A protein surface that mixes greasy, polar and charged groups asks a binder to cover the first while finding partners for the rest. The site considered here, on a RelE/StbE family mRNA interferase toxin from Candidatus Shapirobacteria, poses this problem to a nanobody. All structures and outcomes below are model predictions, and experiments might show different effects on binding.

Target sequence: MKVIFDTKFRKIIKKRFPKSSMVRYQFTNRLKMFIDDPKNDVLKCHKLTGKMAGLNAMSVNGDVRAIYYMKCEDVACFIDIGTHNQVYGK

Starting nanobody, numbered sequentially rather than by an antibody scheme: QVQLQESGGGVVGPGGSLRLACAFSGRTSGIRNMAWFRQTPGEERDFVAAINLRNGATSYGDFVEGRFTITRDNAKNTVNLQMNFLKPEDTADYYCAAQVLSRDGTLTDYWGQGTQVTVSS

Modelled complex:
Amino acid sequence: MKVIFDTKFRKIIKKRFPKSSMVRYQFTNRLKMFIDDPKNDVLKCHKLTGKMAGLNAMSVNGDVRAIYYMKCEDVACFIDIGTHNQVYGK
Amino acid sequence: QVQLQESGGGVVGPGGSLRLACAFSGRTSGIRNMAWFRQTPGEERDFVAAINLRNGATSYGDFVEGRFTITRDNAKNTVNLQMNFLKPEDTADYYCAAQVLSRDGTLTDYWGQGTQVTVSS
Repeated sequence: MKVIFDTKFRKIIKKRFPKSSMVRYQFTNRLKMFIDDPKNDVLKCHKLTGKMAGLNAMSVNGDVRAIYYMKCEDVACFIDIGTHNQVYGK
Repeated sequence: QVQLQESGGGVVGPGGSLRLACAFSGRTSGIRNMAWFRQTPGEERDFVAAINLRNGATSYGDFVEGRFTITRDNAKNTVNLQMNFLKPEDTADYYCAAQVLSRDGTLTDYWGQGTQVTVSS
């Protein structure tokens, strides 16, 4: 699996999770697993519904998700990362 | 304010075991996750293990491969990292961390000072 990051994702992750935060290190670790096999059960990758149909979520930790879409069969584009309320809620 | 104190680091031969402990104190009621990270000189910290203090769920870094186990002792306000089948590449400073979730949904991290684990060949 190849991974690319949307321009807004790069801004969001820097704003929400400063350098040297637990989430930044956990995301790096989980991304390595995603590149190797996105179907790894630890990642809990799943399709989203409703207003977020066409998007997918990957678990970073118990509280944080990264949101991506499949640009093509072997390329994922990450667009958002945050706590449950930050990525899903209003 | 959360205070973290690591212990249990040391020198061990390949294939050996060590048990790290992290005592946490202060305003501990807001802690959502306790975790271990490690760092070698010139590299970024890498994720080792985490435990959710609310539901007990555990997770591990990619390199752990079943060799380490994180547990908690609620009576002592500690989390422990049992490290088995140690390899020279496990040599690092090991840091305890606490992640606190605030009322406004903001995550704040607290870090210990670290404990050295050395696996000599």

A target helix presents M22 and Y25, followed by the polar Q26 and N29 and the basic R30 and K32. Nearby lie the target's N61, G62 and acidic D63. At the outset, the nanobody's framework and CDR3 cover the helix, while CDR1 reaches D63. Each candidate is made from the best design so far, the incumbent, and compared with it.

The first candidate carries A50D in CDR2, where alanine only grazes the target's Q26. Predicted affinity increases, and the substitution is kept. The aspartate hydrogen-bonds to Q26 and forms a salt bridge with the target's R30, probably satisfying polar groups that a methyl cannot. Neighbouring contacts shift too: the binder's S59 now hydrogen-bonds to R30, while its D46 loses a salt bridge to the target's K32.

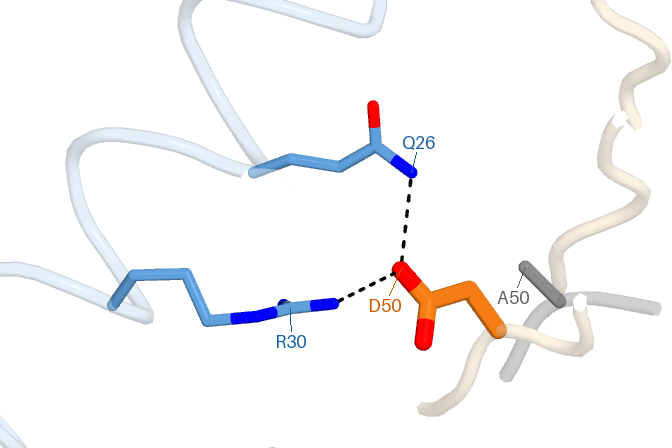
A50D with target Q26 and R30, showing the old side chain in gray, the new one in orange and target residues in blue. In every panel, a dashed line is a polar contact in that particular model; only those that persist from model to model count as bonds in the text.

In CDR3, D109G removes a side chain from a residue that lies against the target's M22 and hydrogen-bonds to its backbone. The substitution is predicted to be very harmful. No reliable bound arrangement emerges, so any explanation is tentative, but glycine may both forfeit those contacts and loosen the loop.

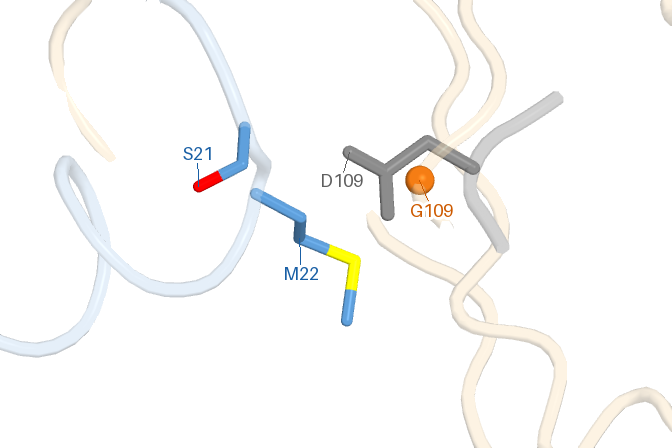
D109G beside target S21 and M22.

S59K replaces the CDR2 serine that hydrogen-bonds to the target's R30. Predicted affinity decreases sharply. The lysine finds a hydrogen bond to the target's own S59, but its positive charge lies close to R30, and the binder's D50 loses its salt bridge there. Repulsion between like charges is the likely cost.

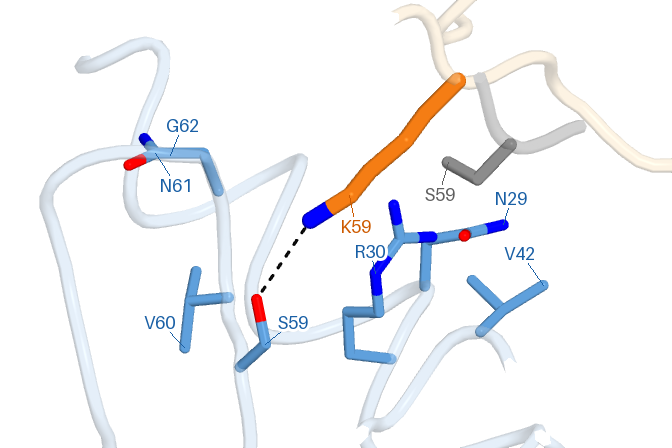
S59K among target N29, R30, V42, S59, V60, N61 and G62.

D109E lengthens the acidic residue that meets the side chain and backbone of the target's M22. This is predicted to be harmless, though no improvement, and the incumbent stays. Glutamate preserves both interactions and also touches the target's S21, suggesting that there is room for an extra methylene.

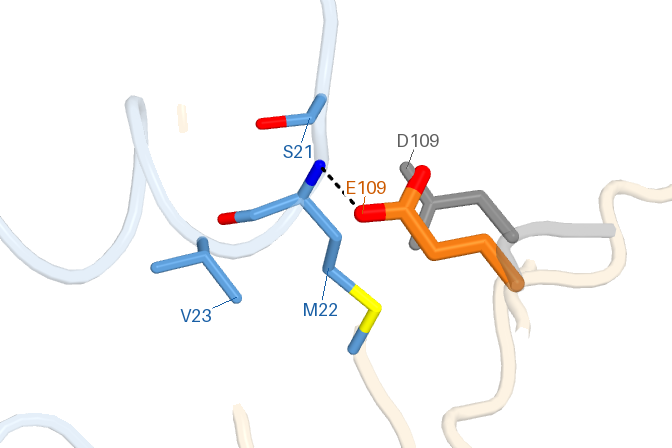
D109E with target S21, M22 and V23.

In CDR1, N33L exchanges an asparagine that rests on the target's N61 and hydrogen-bonds to its D63. Predicted affinity is essentially unchanged, and the substitution is not adopted. Leucine still covers N61, but the bond to D63 disappears, as does the salt bridge from the binder's D50. New framework contacts with the target's Q26, N29 and R30 may compensate.

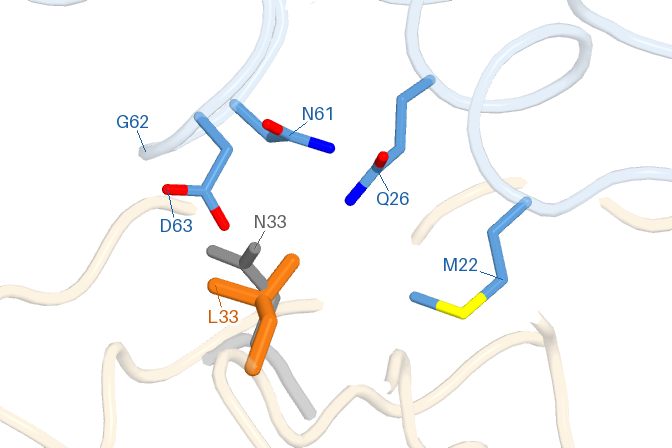
N33L near target M22, Q26, N61, G62 and D63.

A35T enlarges a CDR1 alanine that just brushes the target's M22. Here predicted affinity decreases. Threonine packs against M22 and hydrogen-bonds to the target's Q26, but the binder's D50 loses its own bond to Q26. The new contact appears to displace an existing one, perhaps with poorer geometry.

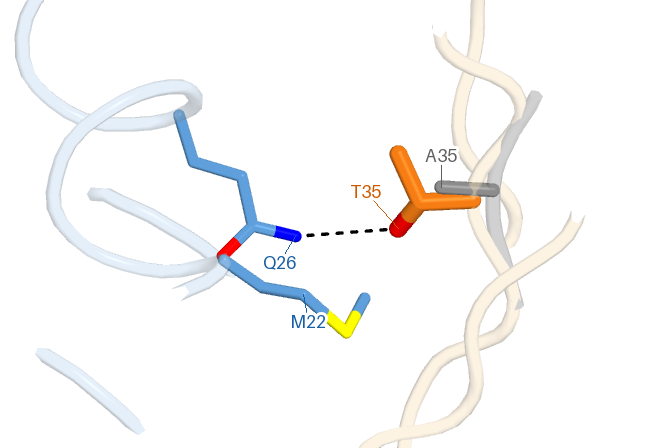
A35T beside target M22 and Q26.

The adjacent substitution, M34V, alters a CDR1 residue with no persistent target contact. It is predicted to be helpful and joins A50D in the incumbent. Valine makes only marginal contact with the target's M22, too little to explain the gain. A β-branched side chain might steady the base of the loop.

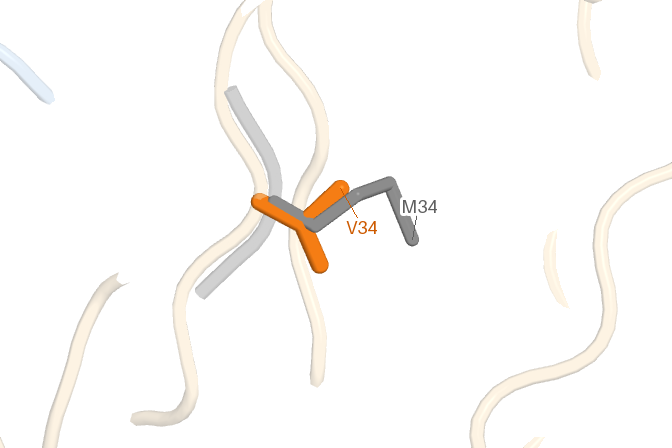
M34V, with no target residue near enough to be drawn.

R32Y replaces the CDR1 arginine that lies against the target's D63 and forms a salt bridge with it. The change is predicted to be harmful. Tyrosine spreads over the target's N61, G62 and D63 and hydrogen-bonds to N61, while the binder's N33 loses its hold on N61 and D63. Broader coverage seems a poor exchange for the charge pair.

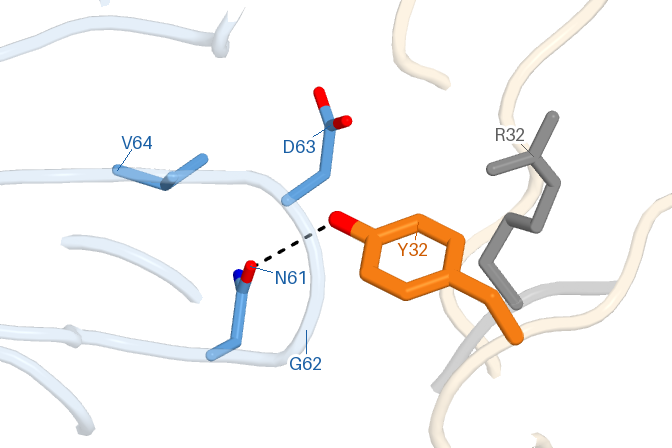
R32Y with target N61, G62, D63 and V64.

With L107Y, an aromatic ring replaces the CDR3 leucine that rests on the target's T83. A large decrease in predicted affinity follows. The tyrosine leaves T83 for the target's V23, D63 and V64, and hydrogen-bonds to D63. These contacts do not explain the penalty, although the rigid ring may fit the space poorly.

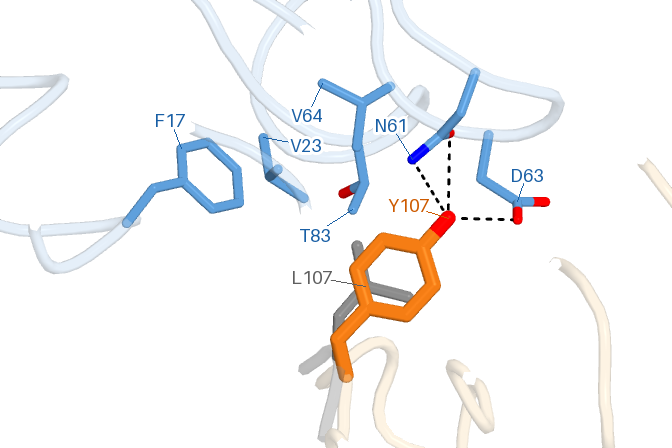
L107Y among target F17, V23, N61, D63, V64 and T83.

D109S puts a small, neutral side chain in place of the binder's aspartate at the target's M22. Predicted affinity decreases. Serine keeps the packing and the backbone hydrogen bond and adds contact with the target's S21, so no lost contact accounts for the result. Since glutamate is tolerated and glycine is not, the negative charge may matter, as it often does near the start of a helix.

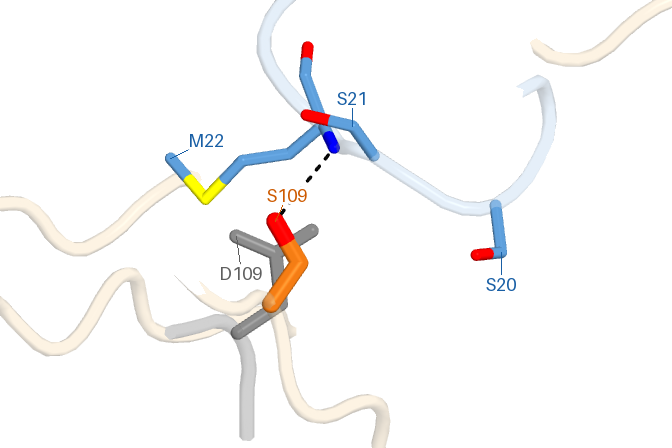
D109S beside target S20, S21 and M22.

D50Y exchanges the CDR2 aspartate that engages the target's Q26 and R30. This candidate is predicted to be much weaker than the incumbent. Tyrosine reaches instead to the target's N61 and the backbone of G62, and the binder's N33 loses contact with N61. The ring probably crowds its neighbour while abandoning the partners that suit a small acid.

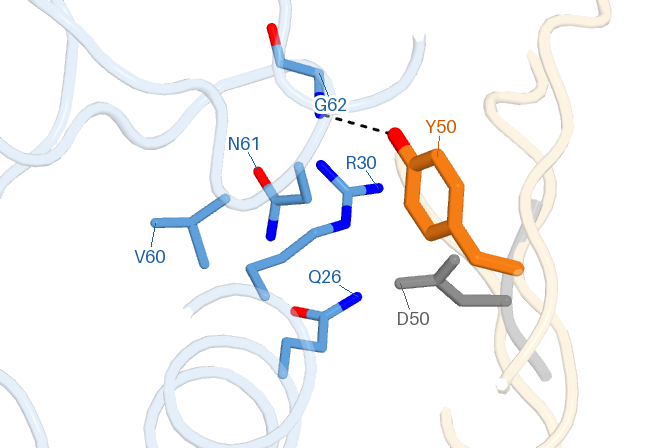
D50Y with target Q26, R30, V60, N61 and G62.

R32V places a short hydrophobic residue where the binder's arginine pairs with the target's D63. The substitution is predicted to be harmful. Valine scarcely reaches D63, and although the binder's R54 takes up a salt bridge with it, that apparently does not make good the loss.

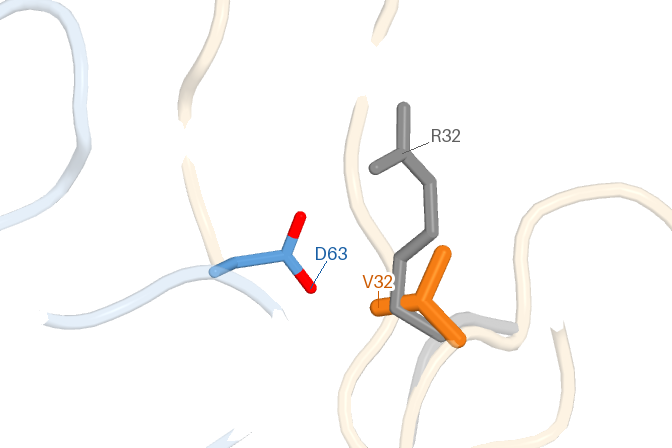
R32V near target D63.

R32E reverses the charge of the same arginine opposite the target's D63. Predicted affinity again decreases. The glutamate makes no lasting target contact, as might be expected of one acid facing another. Aromatic, aliphatic and acidic replacements all give up the salt bridge from this position, which is the simplest explanation for their shared result.

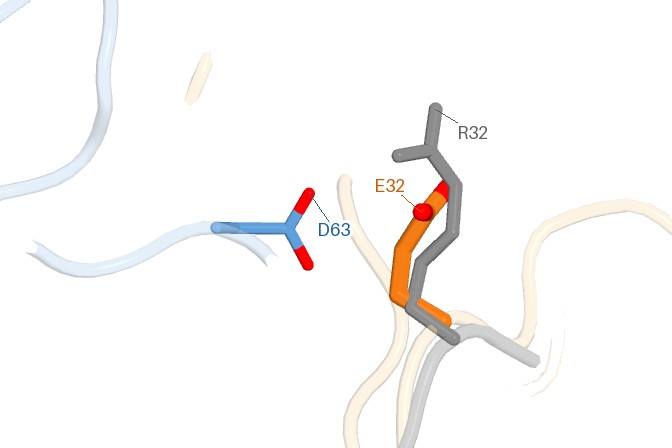
R32E near target D63.

L53M changes a CDR2 leucine that has no regular contact with the target. Predicted affinity increases, and the incumbent now carries A50D/M34V/L53M. Methionine also stays clear of the target, but elsewhere the binder's N33 bonds to the backbone of G62, its L107 touches D63 and its D109 touches S21. The benefit is presumably indirect, through a small adjustment of the loops.

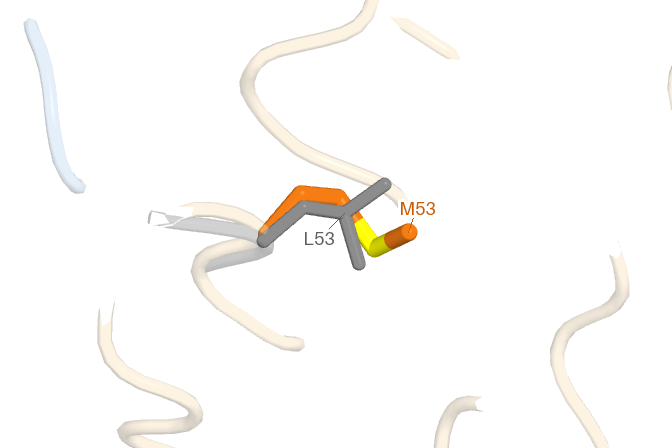
L53M, with no target residue within drawing range.

L107Y is tested on this new background, where the binder's leucine touches both D63 and T83 of the target. Once more it is predicted to be very harmful. Tyrosine keeps both contacts this time and hydrogen-bonds to D63, while the binder's D109 loses touch with the target's S21. Separation from T83 therefore cannot explain both results, and the ring's bulk or shape is a more plausible cause.

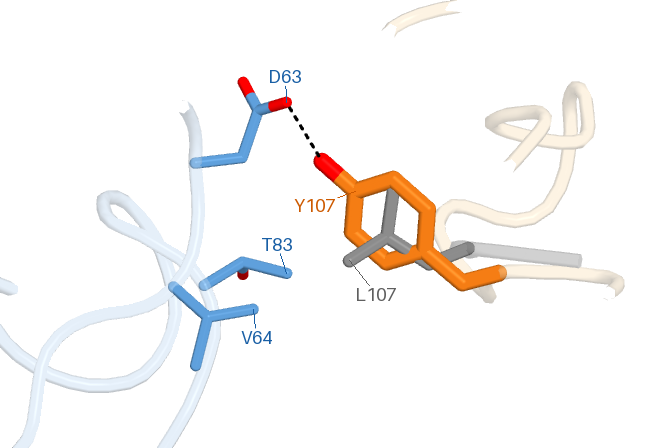
L107Y with target D63, V64 and T83.

N33E alters the CDR1 asparagine that now lies on the target's N61 and hydrogen-bonds to D63 and the backbone of G62. The substitution is predicted to be helpful and is retained. Glutamate keeps the N61 and G62 contacts and trades the bond to D63 for one to the target's Q26. Its longer polar side chain probably links the helix to the neighbouring loop in a way that leucine cannot.

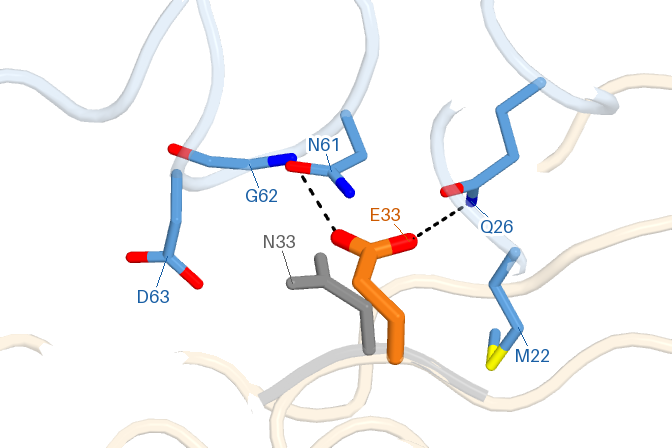
N33E among target M22, Q26, N61, G62 and D63.

The best design overall carries N33E/M34V/A50D/L53M. Its predicted affinity is far higher than that of the starting nanobody, and its interface is modelled with confidence.

Final sequence: QVQLQESGGGVVGPGGSLRLACAFSGRTSGIREVAWFRQTPGEERDFVADINMRNGATSYGDFVEGRFTITRDNAKNTVNLQMNFLKPEDTADYYCAAQVLSRDGTLTDYWGQGTQVTVSS

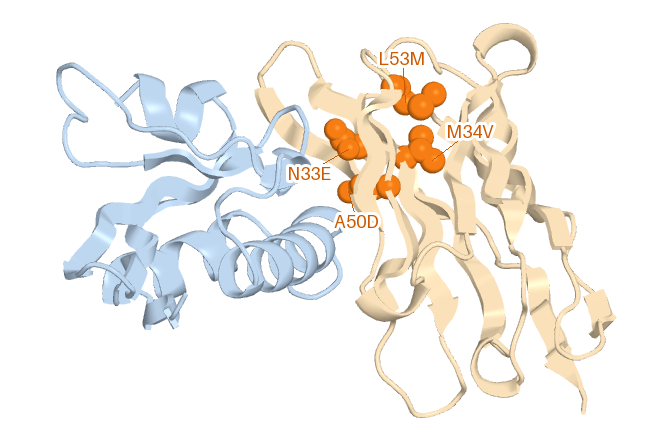
The final complex, with the target in pale blue, the binder in pale orange and side chains that differ from the start as orange spheres.

Against this target, the predictions favor a covered hydrophobic patch bordered by well-matched polar groups. The binder's F37, A97, Q99 and W111 enclose the target's M22, F37 and R45 cover its Y25, and the binder's D62 pairs with the target's K32, though none of these positions is varied here. Among the binder positions tested, the preferences are arginine at 32 facing D63, glutamate at 33 reaching Q26 and G62, aspartate at 50 meeting Q26 and R30, and either acid at 109 by the backbone of M22. Serine suits binder position 59, alanine 35 and leucine 107, while valine at 34 and methionine at 53 appear to help indirectly.

The predictions disfavor a lysine beside the target's R30, removal of the binder's positive charge at 32 or its acid at 109, threonine at 35, and tyrosine at 32, 50 or 107. Additional contacts are no guarantee of higher predicted affinity, particularly when they displace a pairing that already fits.